# Tuning a nanobody against a bacterial L,D-transpeptidase domain

The starting design is a 124-residue nanobody set against a bacterial L,D-TPase catalytic domain-containing protein. All structures and binding effects here are computed, and none is measured.

Target: MSYRTPMARASAAGVDAVVVEKKARRLTLFSAGSPVHTYAVALGVHPVGPKIQEGDDRTPEGSYVIDGRNYNSAYHLALHLSYPNATDRARAAALGVDPGGDIMIHGLPNGFGWLGPAHRKHDWTRGCIAVTDSEIDEIGGLVPDGTPVQIKP

Starting nanobody: DVQLVESGGGLVHPGGSLRLSCAASGRPLGDYYVGWFRQAPGKDREFVAAIRMKNGTIYYADSVQGRFTISRDNDKNSVYLQMNSLKPEDTAVYYCAAFKLPGRTSGPGFYVYWGRGTQVTVSS

Computed backbone of the complex, before any changes:
């Protein structure tokens, strides 16, 4: 029995980065530098500017990773982001505020998955990034823990 | 605030029909989704059907597709559920629910107005 180096085929098939473009309301999955899936998203109700403190209802900007997931989420499935990162913590400390936490990419409230794409008519989260239930199932199946996530203005 | 009053529940034999009504008061529901959820004893509440009051877009759970028909009357601020070909599995308390699309007014999730519910029992 020999192991081929499957990395090239696995890398070409596997998602290795996520990019969220806040102004565009777009989440894109990448494999080896090429976009493989794109989703429209809803953001925090104050979508302009990075999250600075608990309760500001803003979606973070910066570099993060998927650092956990909850299959029993109140929002169907939730992928946890590593917010706050070191930059976020330093900024919050300089301002004397709590940076908050528990920023997720997630589906719709349980019982309301039937809304589908209608949910994103407005931004509605406290800072999380929301997609439909079918979309978060696809993202969750393709995106392993440890995957880098870049959230851009 | 929105108040929702359900009516039309009752006891029917399998294969029978019932028509549920939900009358809303308090404000016009033009931007609201209005619909029906049901809860059987010991079970989680489940989605049945909904209609977007603005444009009439309709949604059904798979388990009721083809048997139940939701409709609206915007002038009466009301929504109806015609339930045909009823089965024992349809036995539940049926709740009317109304909500607006999320965004402008709240944090995460949706604020949902609920009625008190009406019992539907399908039994031989």
């Amino acid at each position: 029995m020999s192991y081929r180096t499957p990395m090239a085929r696995a890398s070409a098939a596997g998602v290795d980065a996520v990019v969220v473009e806040k102004k565009a309301r777009r989440l894109t999955l990448f494999s080896a530098g090429s976009p493989v899936h794109t989703y429209a998203v809803a953001l925090g109700v104050h979508p302009v500017g990075p999250k600075i403190q608990e309760g500001d209802d803003r979606t973070p900007e910066g570099s993060y990773v998927i650092d956990g997931r909850n299959y029993n989420s109140a929002y169907h499935l939730a992928l946890h982001l590593s917010y706050p990162n070191a930059t976020d913590r330093a900024r919050a400390a300089a301002l004397g505020v709590d940076p908050g936490g528990d920023i997720m990419i997630h589906g719709l409230p349980n019982g309301f998955g039937w809304l589908g794409p209608a949910h994103r008519k407005h931004d509605w989260t406290r800072g999380c990034i929301a997609v439909t239930d079918s979309e978060i199932d696809e993202i969750g199946g393709l995106v392993p823990d440890g995957t880098p996530v870049q959230i851009k203005p | 605030d929105v108040q929702l009053v359900e009516s039309g529940g009752g006891l029917v034999h399998p294969g029978g029909s019932l028509r549920l009504s939900c009358a809303a008061s308090g404000r016009p529901l033009g931007d609201y989704y209005v619909g029906w959820f049901r809860q059987a004893p010991g079970k989680d509440r489940e989605f049945v059907a909904a209609i977007r009051m603005k444009n009439g877009t309709i949604y059904y759970a798979d388990s009721v597709q083809g048997r139940f028909t939701i409709s609206r009357d915007n002038d009466k601020n009301s929504v109806y559920l015609q339930m045909n070909s009823l089965k024992p599995e349809d036995t539940a308390v049926y709740y009317c629910a109304a909500f607006k699309l999320p965004g402008r007014t709240s944090g995460p999730g949706f604020y949902v107005y609920w009625g008190r519910g009406t019992q539907v029992t399908v039994s031989s």

Numbering is sequential along each chain, with no antibody scheme applied.

The binder covers target F112, in a loop, and helical W114 and L115. Its F99 in CDR3 packs against all three, with Y33, F37, F47, A50, Y59 and V112 around them. More of CDR3 reaches target P109, A118, W124 and R126, while binder R52 sits near the like-charged target K121. Substitutions are always in the binder, and each variant is built on the running best.

## 1. F99L/G109E

F99 rests on target F112, W114 and L115, and G109 grazes target W124. Predicted binding verdict: much worsened. No reliable pose emerges. Leucine may underfill the ring's space, though the new glutamate could also be responsible.

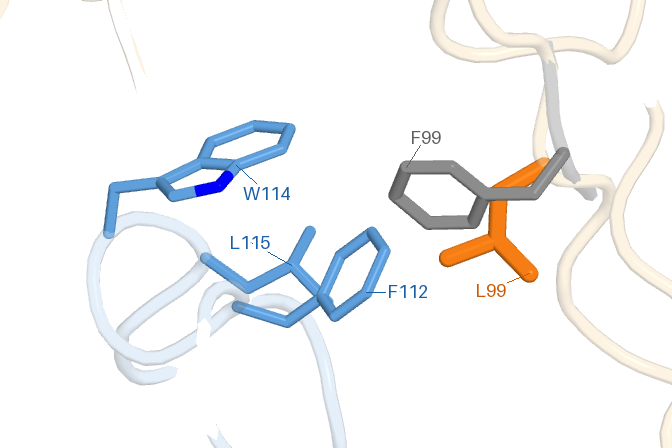
F99L laid onto the earlier pose by target F112, W114 and L115, with the old side chain gray, the new one orange and target residues blue. Dashes in these pictures mark polar contacts in a single prediction; the text goes by what most predictions agree on, which may be fewer bonds.

## 2. P102Y/G107P

P102 packs against target W124, and G107 has no steady partner. If both substitutions are introduced, the predicted verdict is improvement, and they carry forward. Y102 only brushes target H122, D123 and W124, and P107 makes no lasting contact. The contacts don't explain the gain, but proline may stiffen the loop usefully.

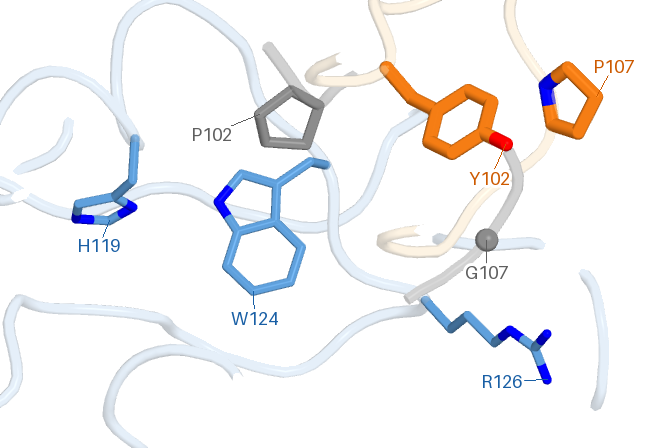
P102Y/G107P with target H119, W124 and R126.

## 3. P108E/G109W

P108 lightly touches target D57 and R126, and G109 grazes target W124. By the model's reckoning, this variant is a weaker binder than the running best. E108 merely skims target R126. W109 packs on target W124 while binder F110 loses that contact, so the new ring may just displace an existing one.

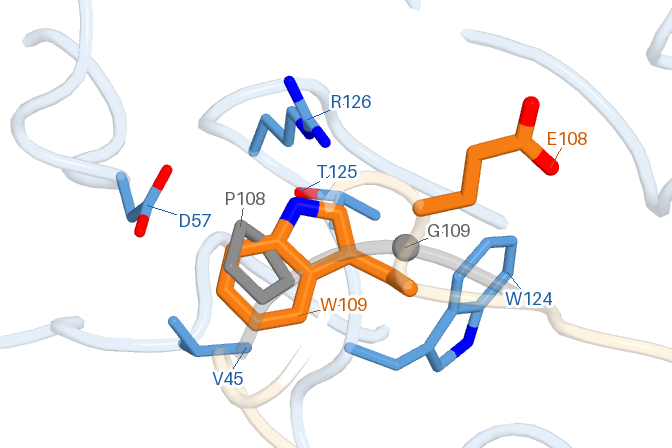
P108E/G109W with target D57, W124 and R126.

## 4. L101K/R104S/P108G

L101 packs on target H119, R104 brushes target V45 and H46, and P108 skims target D57 and R126. The variant is predicted to grip far less firmly, with no dependable pose. A charge replacing the packed leucine is one suspect among three.

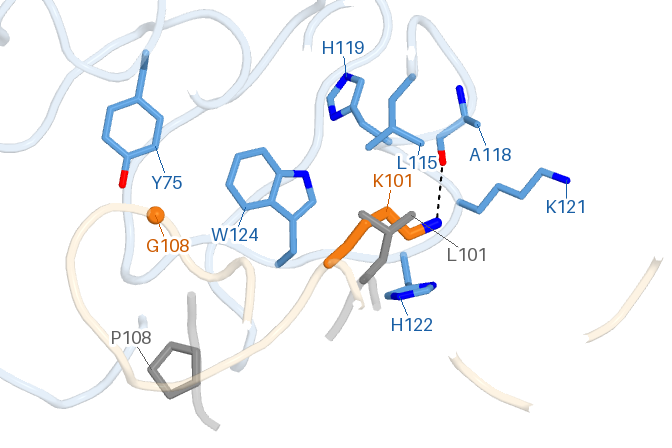
L101K and P108G with target Y75, L115, H119 and W124.

## 5. F110Y/Y111R

F110 lies against target P109, F112, L115 and W124, while Y111 has no steady contact. Predicted binding goes down sharply, and the binder cannot be placed with confidence. A hydroxyl may be costly in that nonpolar cluster, or arginine may disturb the loop.

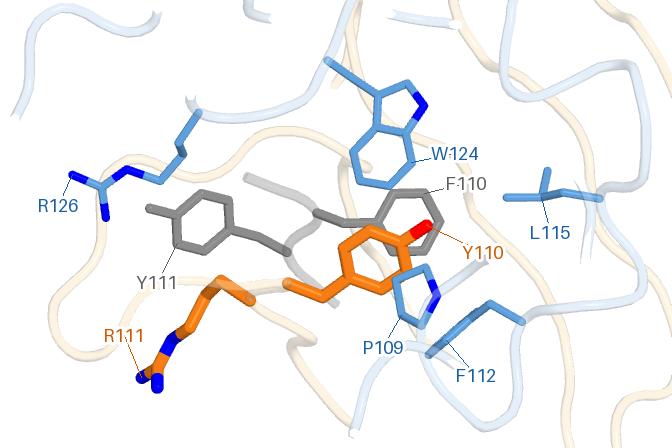
F110Y/Y111R with target P109, F112, L115 and W124.

## 6. G103D/R104F

G103 grazes target V45 and D123, and R104 grazes target V45 and H46. Computed binding verdict: worsened. The pose shifts, F104 packs on target P109, and D103 finds no partner. Binder Y59 and Y102 gain target A118 and R126 respectively, but F99 loses target L115 and F110 loses target W124. That looks like central packing traded for peripheral contacts.

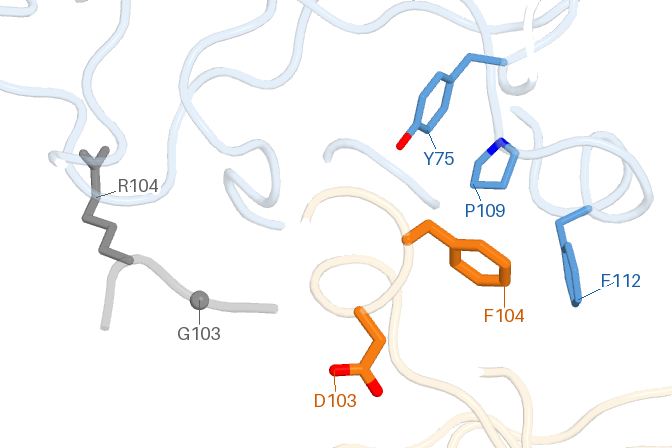
G103D/R104F by target Y75, P109 and F112, with the old binder laid onto the new pose.

## 7. R104F/P108G

R104 sits lightly on target V45 and H46, and P108 on target D57 and R126. With both replaced, the expected verdict is essentially no change, so the running best stays. G108 makes a backbone hydrogen bond to target R126, F104 has no steady contact, and binder R52 comes close to target K121. Repulsion there may offset the new bond.

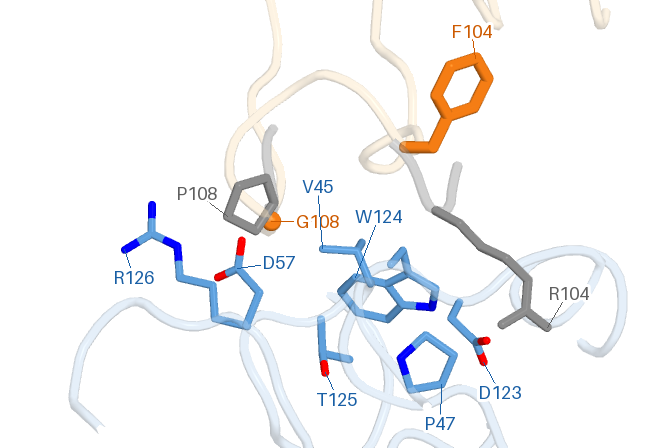
R104F/P108G with target V45, D57, W124 and R126.

## 8. A50Y/F99I/L101A

A50 packs on target W114, F99 on target F112, W114 and L115, and L101 on target H119. The model rates this a much weaker binder and finds no convincing pose. Tyrosine could crowd the target's tryptophan, while the two smaller side chains could leave gaps.

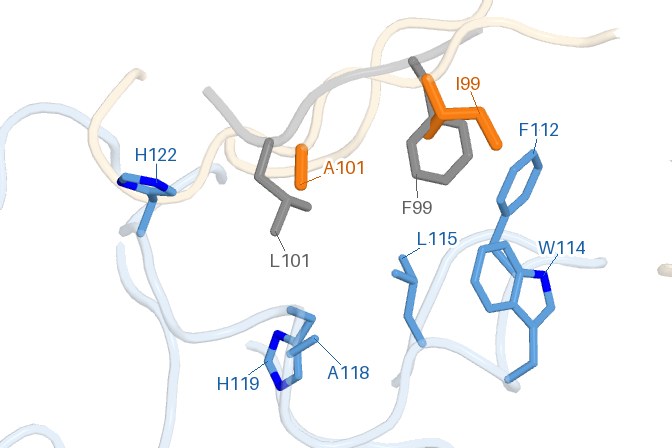
F99I and L101A laid onto the earlier pose by target F112, W114, L115 and H119.

## 9. F99Q/G103R

F99 covers target F112, W114 and L115, and G103 barely reaches target V45 and D123. The modelled grip is far looser, with no settled pose. A polar amide probably suits this greasy patch poorly, though arginine's share is unknown.

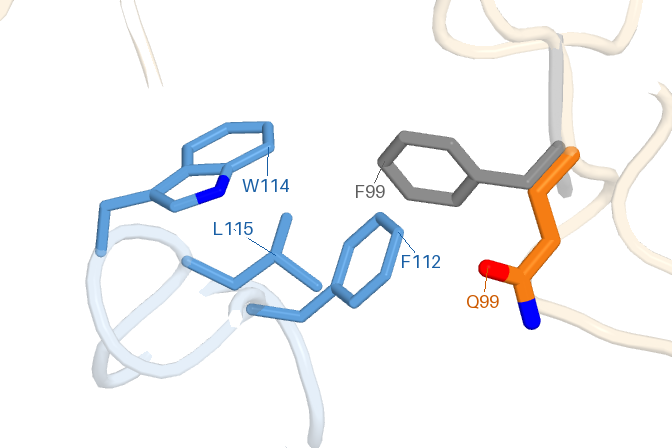
F99Q laid onto the earlier pose by target F112, W114 and L115.

## 10. A50Y/L101N/F110Y

A50 meets target W114, L101 meets target H119, and F110 meets target P109, F112, L115 and W124. Predicted binding drops steeply, leaving no trustworthy pose. All three substitutions put polar groups at nonpolar packing positions, a plausible shared cause.

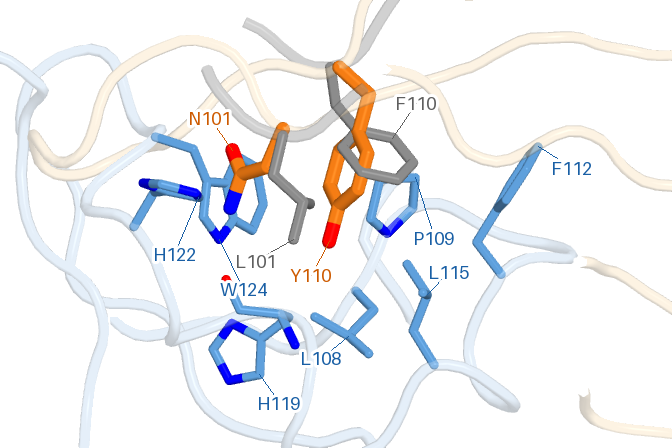
L101N and F110Y laid onto the earlier pose by target P109, F112, L115, H119 and W124.

## 11. R52D/P108G

R52 has no steady contact in the running best, and P108 skims target D57 and R126. Predicted binding verdict: improved, and both carry forward. D52 forms a salt bridge with target K121, while G108 lightly touches target V45, D57 and W124 through R126. Since P108G brought no net gain in variant 7, the charge reversal is the likelier contributor, though it is not isolated.

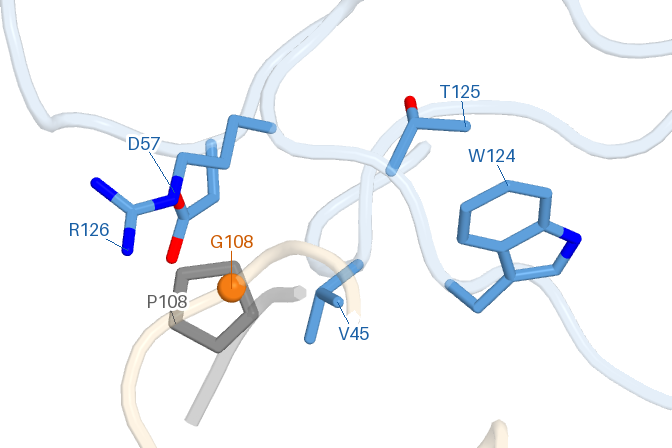
P108G with target V45, D57, W124 and R126.

## 12. K54S/N55D

K54 has no lasting contact, and N55 grazes target K121. If these are introduced, the computed verdict is improvement, and both are kept. D55 adds a second salt bridge to target K121, while S54 has no steady partner. Making CDR2 more negative plausibly suits that lysine.

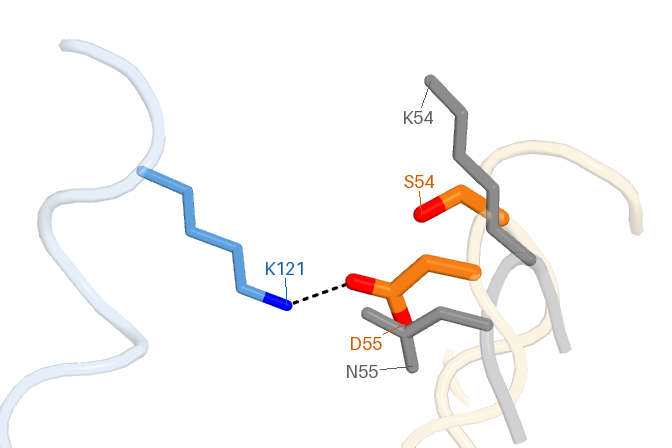
K54S/N55D with target K121.

## 13. D52S/F99Y/S106P

D52 pairs with target K121, F99 packs on target F112, W114 and L115, and S106 hydrogen-bonds to target D57. By the model's reckoning, this is a far weaker binder, with no credible pose. Two polar interactions are removed at once, but every replacement of F99 has accompanied a large loss, suggesting even an added hydroxyl is unwelcome.

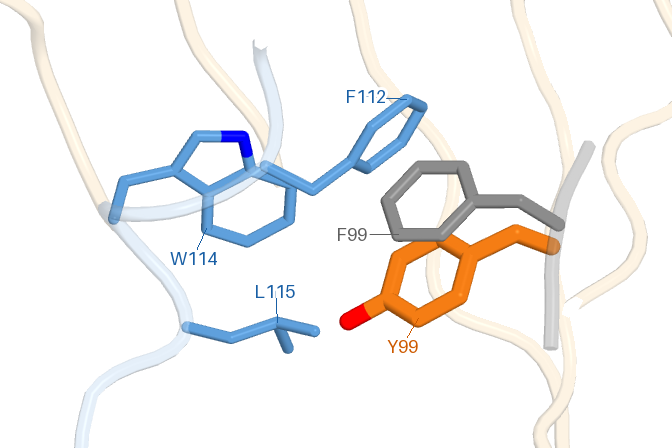
F99Y with target F112, W114 and L115.

## 14. D52A/P107R

D52 bridges to target K121, and P107 now packs on target R126. This variant is predicted to grip about as firmly as the running best and is not kept. A52 loses its bridge, while R107 packs and forms one with target D57, close to the like-charged target R126. Binder L101 also gains target P109. The gains and losses may cancel.

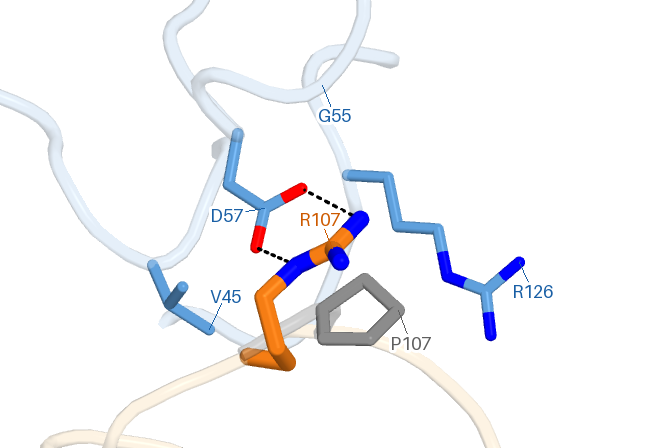
P107R with target V45, G55, D57 and R126.

## 15. L101R/G108A

L101 now packs on target L115, H119 and W124, and the G108 backbone hydrogen-bonds to target D57 and R126. Expected binding goes down heavily. R101 packs only on target H119 and bonds to the backbone of target A118 and H119, while the A108 backbone bonds to target Y75. Binder Y33 gains target W114 and F110 gains target L115, yet these apparently cannot replace the lost packing and loop bonds.

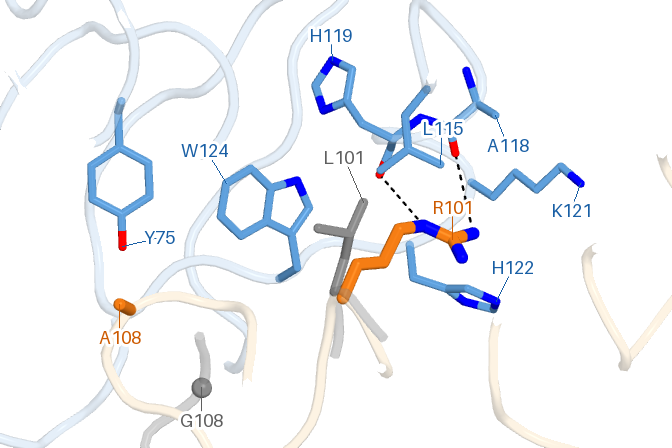
L101R/G108A with target Y75, L115, A118, H119 and W124.

## 16. L101Y/G108Q

L101 sits on target L115, H119 and W124, and G108 bonds through its backbone to target D57 and R126. Modelled binding verdict: much worsened. Y101 keeps leucine's partners and adds target P109, but Q108 has no steady contact, and binder G109 loses its backbone bond to target W124. With the packing retained, a disturbed loop backbone seems the likelier cause.

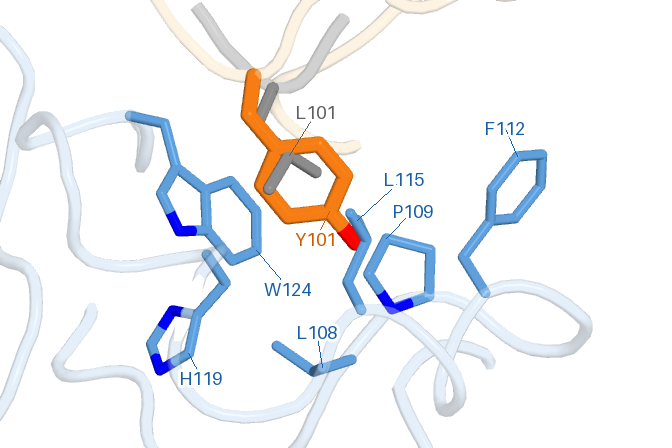
L101Y with target P109, L115, H119 and W124.

## 17. Y33F/T57S/G103D

Y33 packs on target L115, and binder T57 and G103 have no steady partners. With all three changed, the predicted verdict is improvement, and they carry forward. F33 stays on target L115, S57 grazes target K121, and D103 grazes target R126. Binder L101 gains target P109, and Y102 packs on target R126 and hydrogen-bonds to target D57, although G108 and G109 lose their backbone bonds. Better side-chain seating may compensate, but no single substitution can be credited.

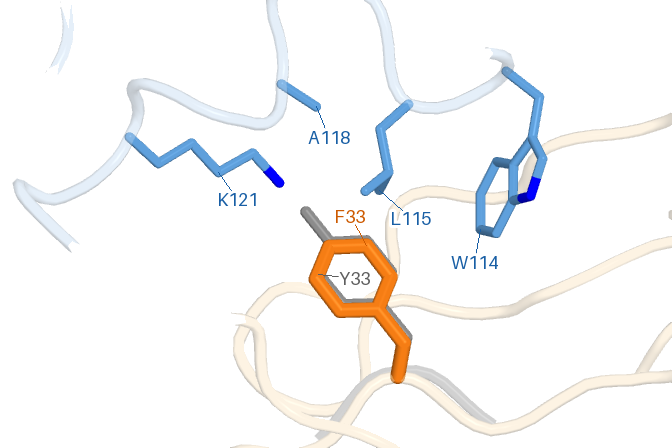
Y33F with target W114, L115, A118 and K121.

## 18. R104L/S106P

R104 brushes target R126, and the S106 backbone hydrogen-bonds to it. The model makes this a weaker binder than the running best. L104 packs on target P109 and F112, both new residues contact target Y75, and P106 keeps the backbone bond. Binder Y59, Y102 and T105 gain contacts too, but F99 loses target L115 and F110 loses target F112. As in variant 6, a hydrophobic 104 may compete with the central rings.

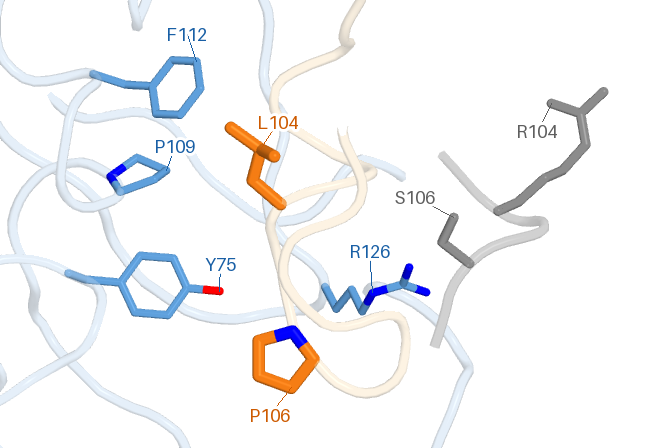
R104L/S106P by target Y75, P109, F112 and R126, with the old binder laid onto the new pose.

## What this target wants

The overall best is variant 17, carrying Y33F/R52D/K54S/N55D/T57S/P102Y/G103D/G107P/P108G. It is predicted to bind far better than the start, with a confidently modelled interface.

Final nanobody: DVQLVESGGGLVHPGGSLRLSCAASGRPLGDYFVGWFRQAPGKDREFVAAIDMSDGSIYYADSVQGRFTISRDNDKNSVYLQMNSLKPEDTAVYYCAAFKLYDRTSPGGFYVYWGRGTQVTVSS

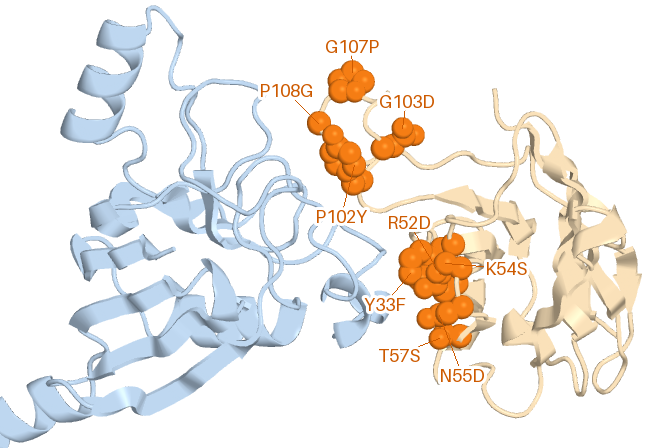
The whole final complex, target pale blue and binder pale orange, with side chains that differ from the start as orange spheres.

The predictions favor a nonpolar center over target P109, F112, W114 and L115. That means phenylalanine at binder 99 and 110, leucine at 101 and a small residue at 50, supported by F33, F37, F47, Y59 and V112. At the rim, they favor acidic residues at binder 52 and 55 facing target K121. They also favor tyrosine at 102, which packs on target V45, W124 and R126 and bonds to target D57, along with glycine at 108 and the S106 backbone bond to target R126.

They disfavor replacing the central side chains, especially with polar ones, and adding bulk at binder 108 or 109 or hydrophobic contacts that pull F99 and F110 off their partners. Since every variant combines substitutions, these preferences remain inferences.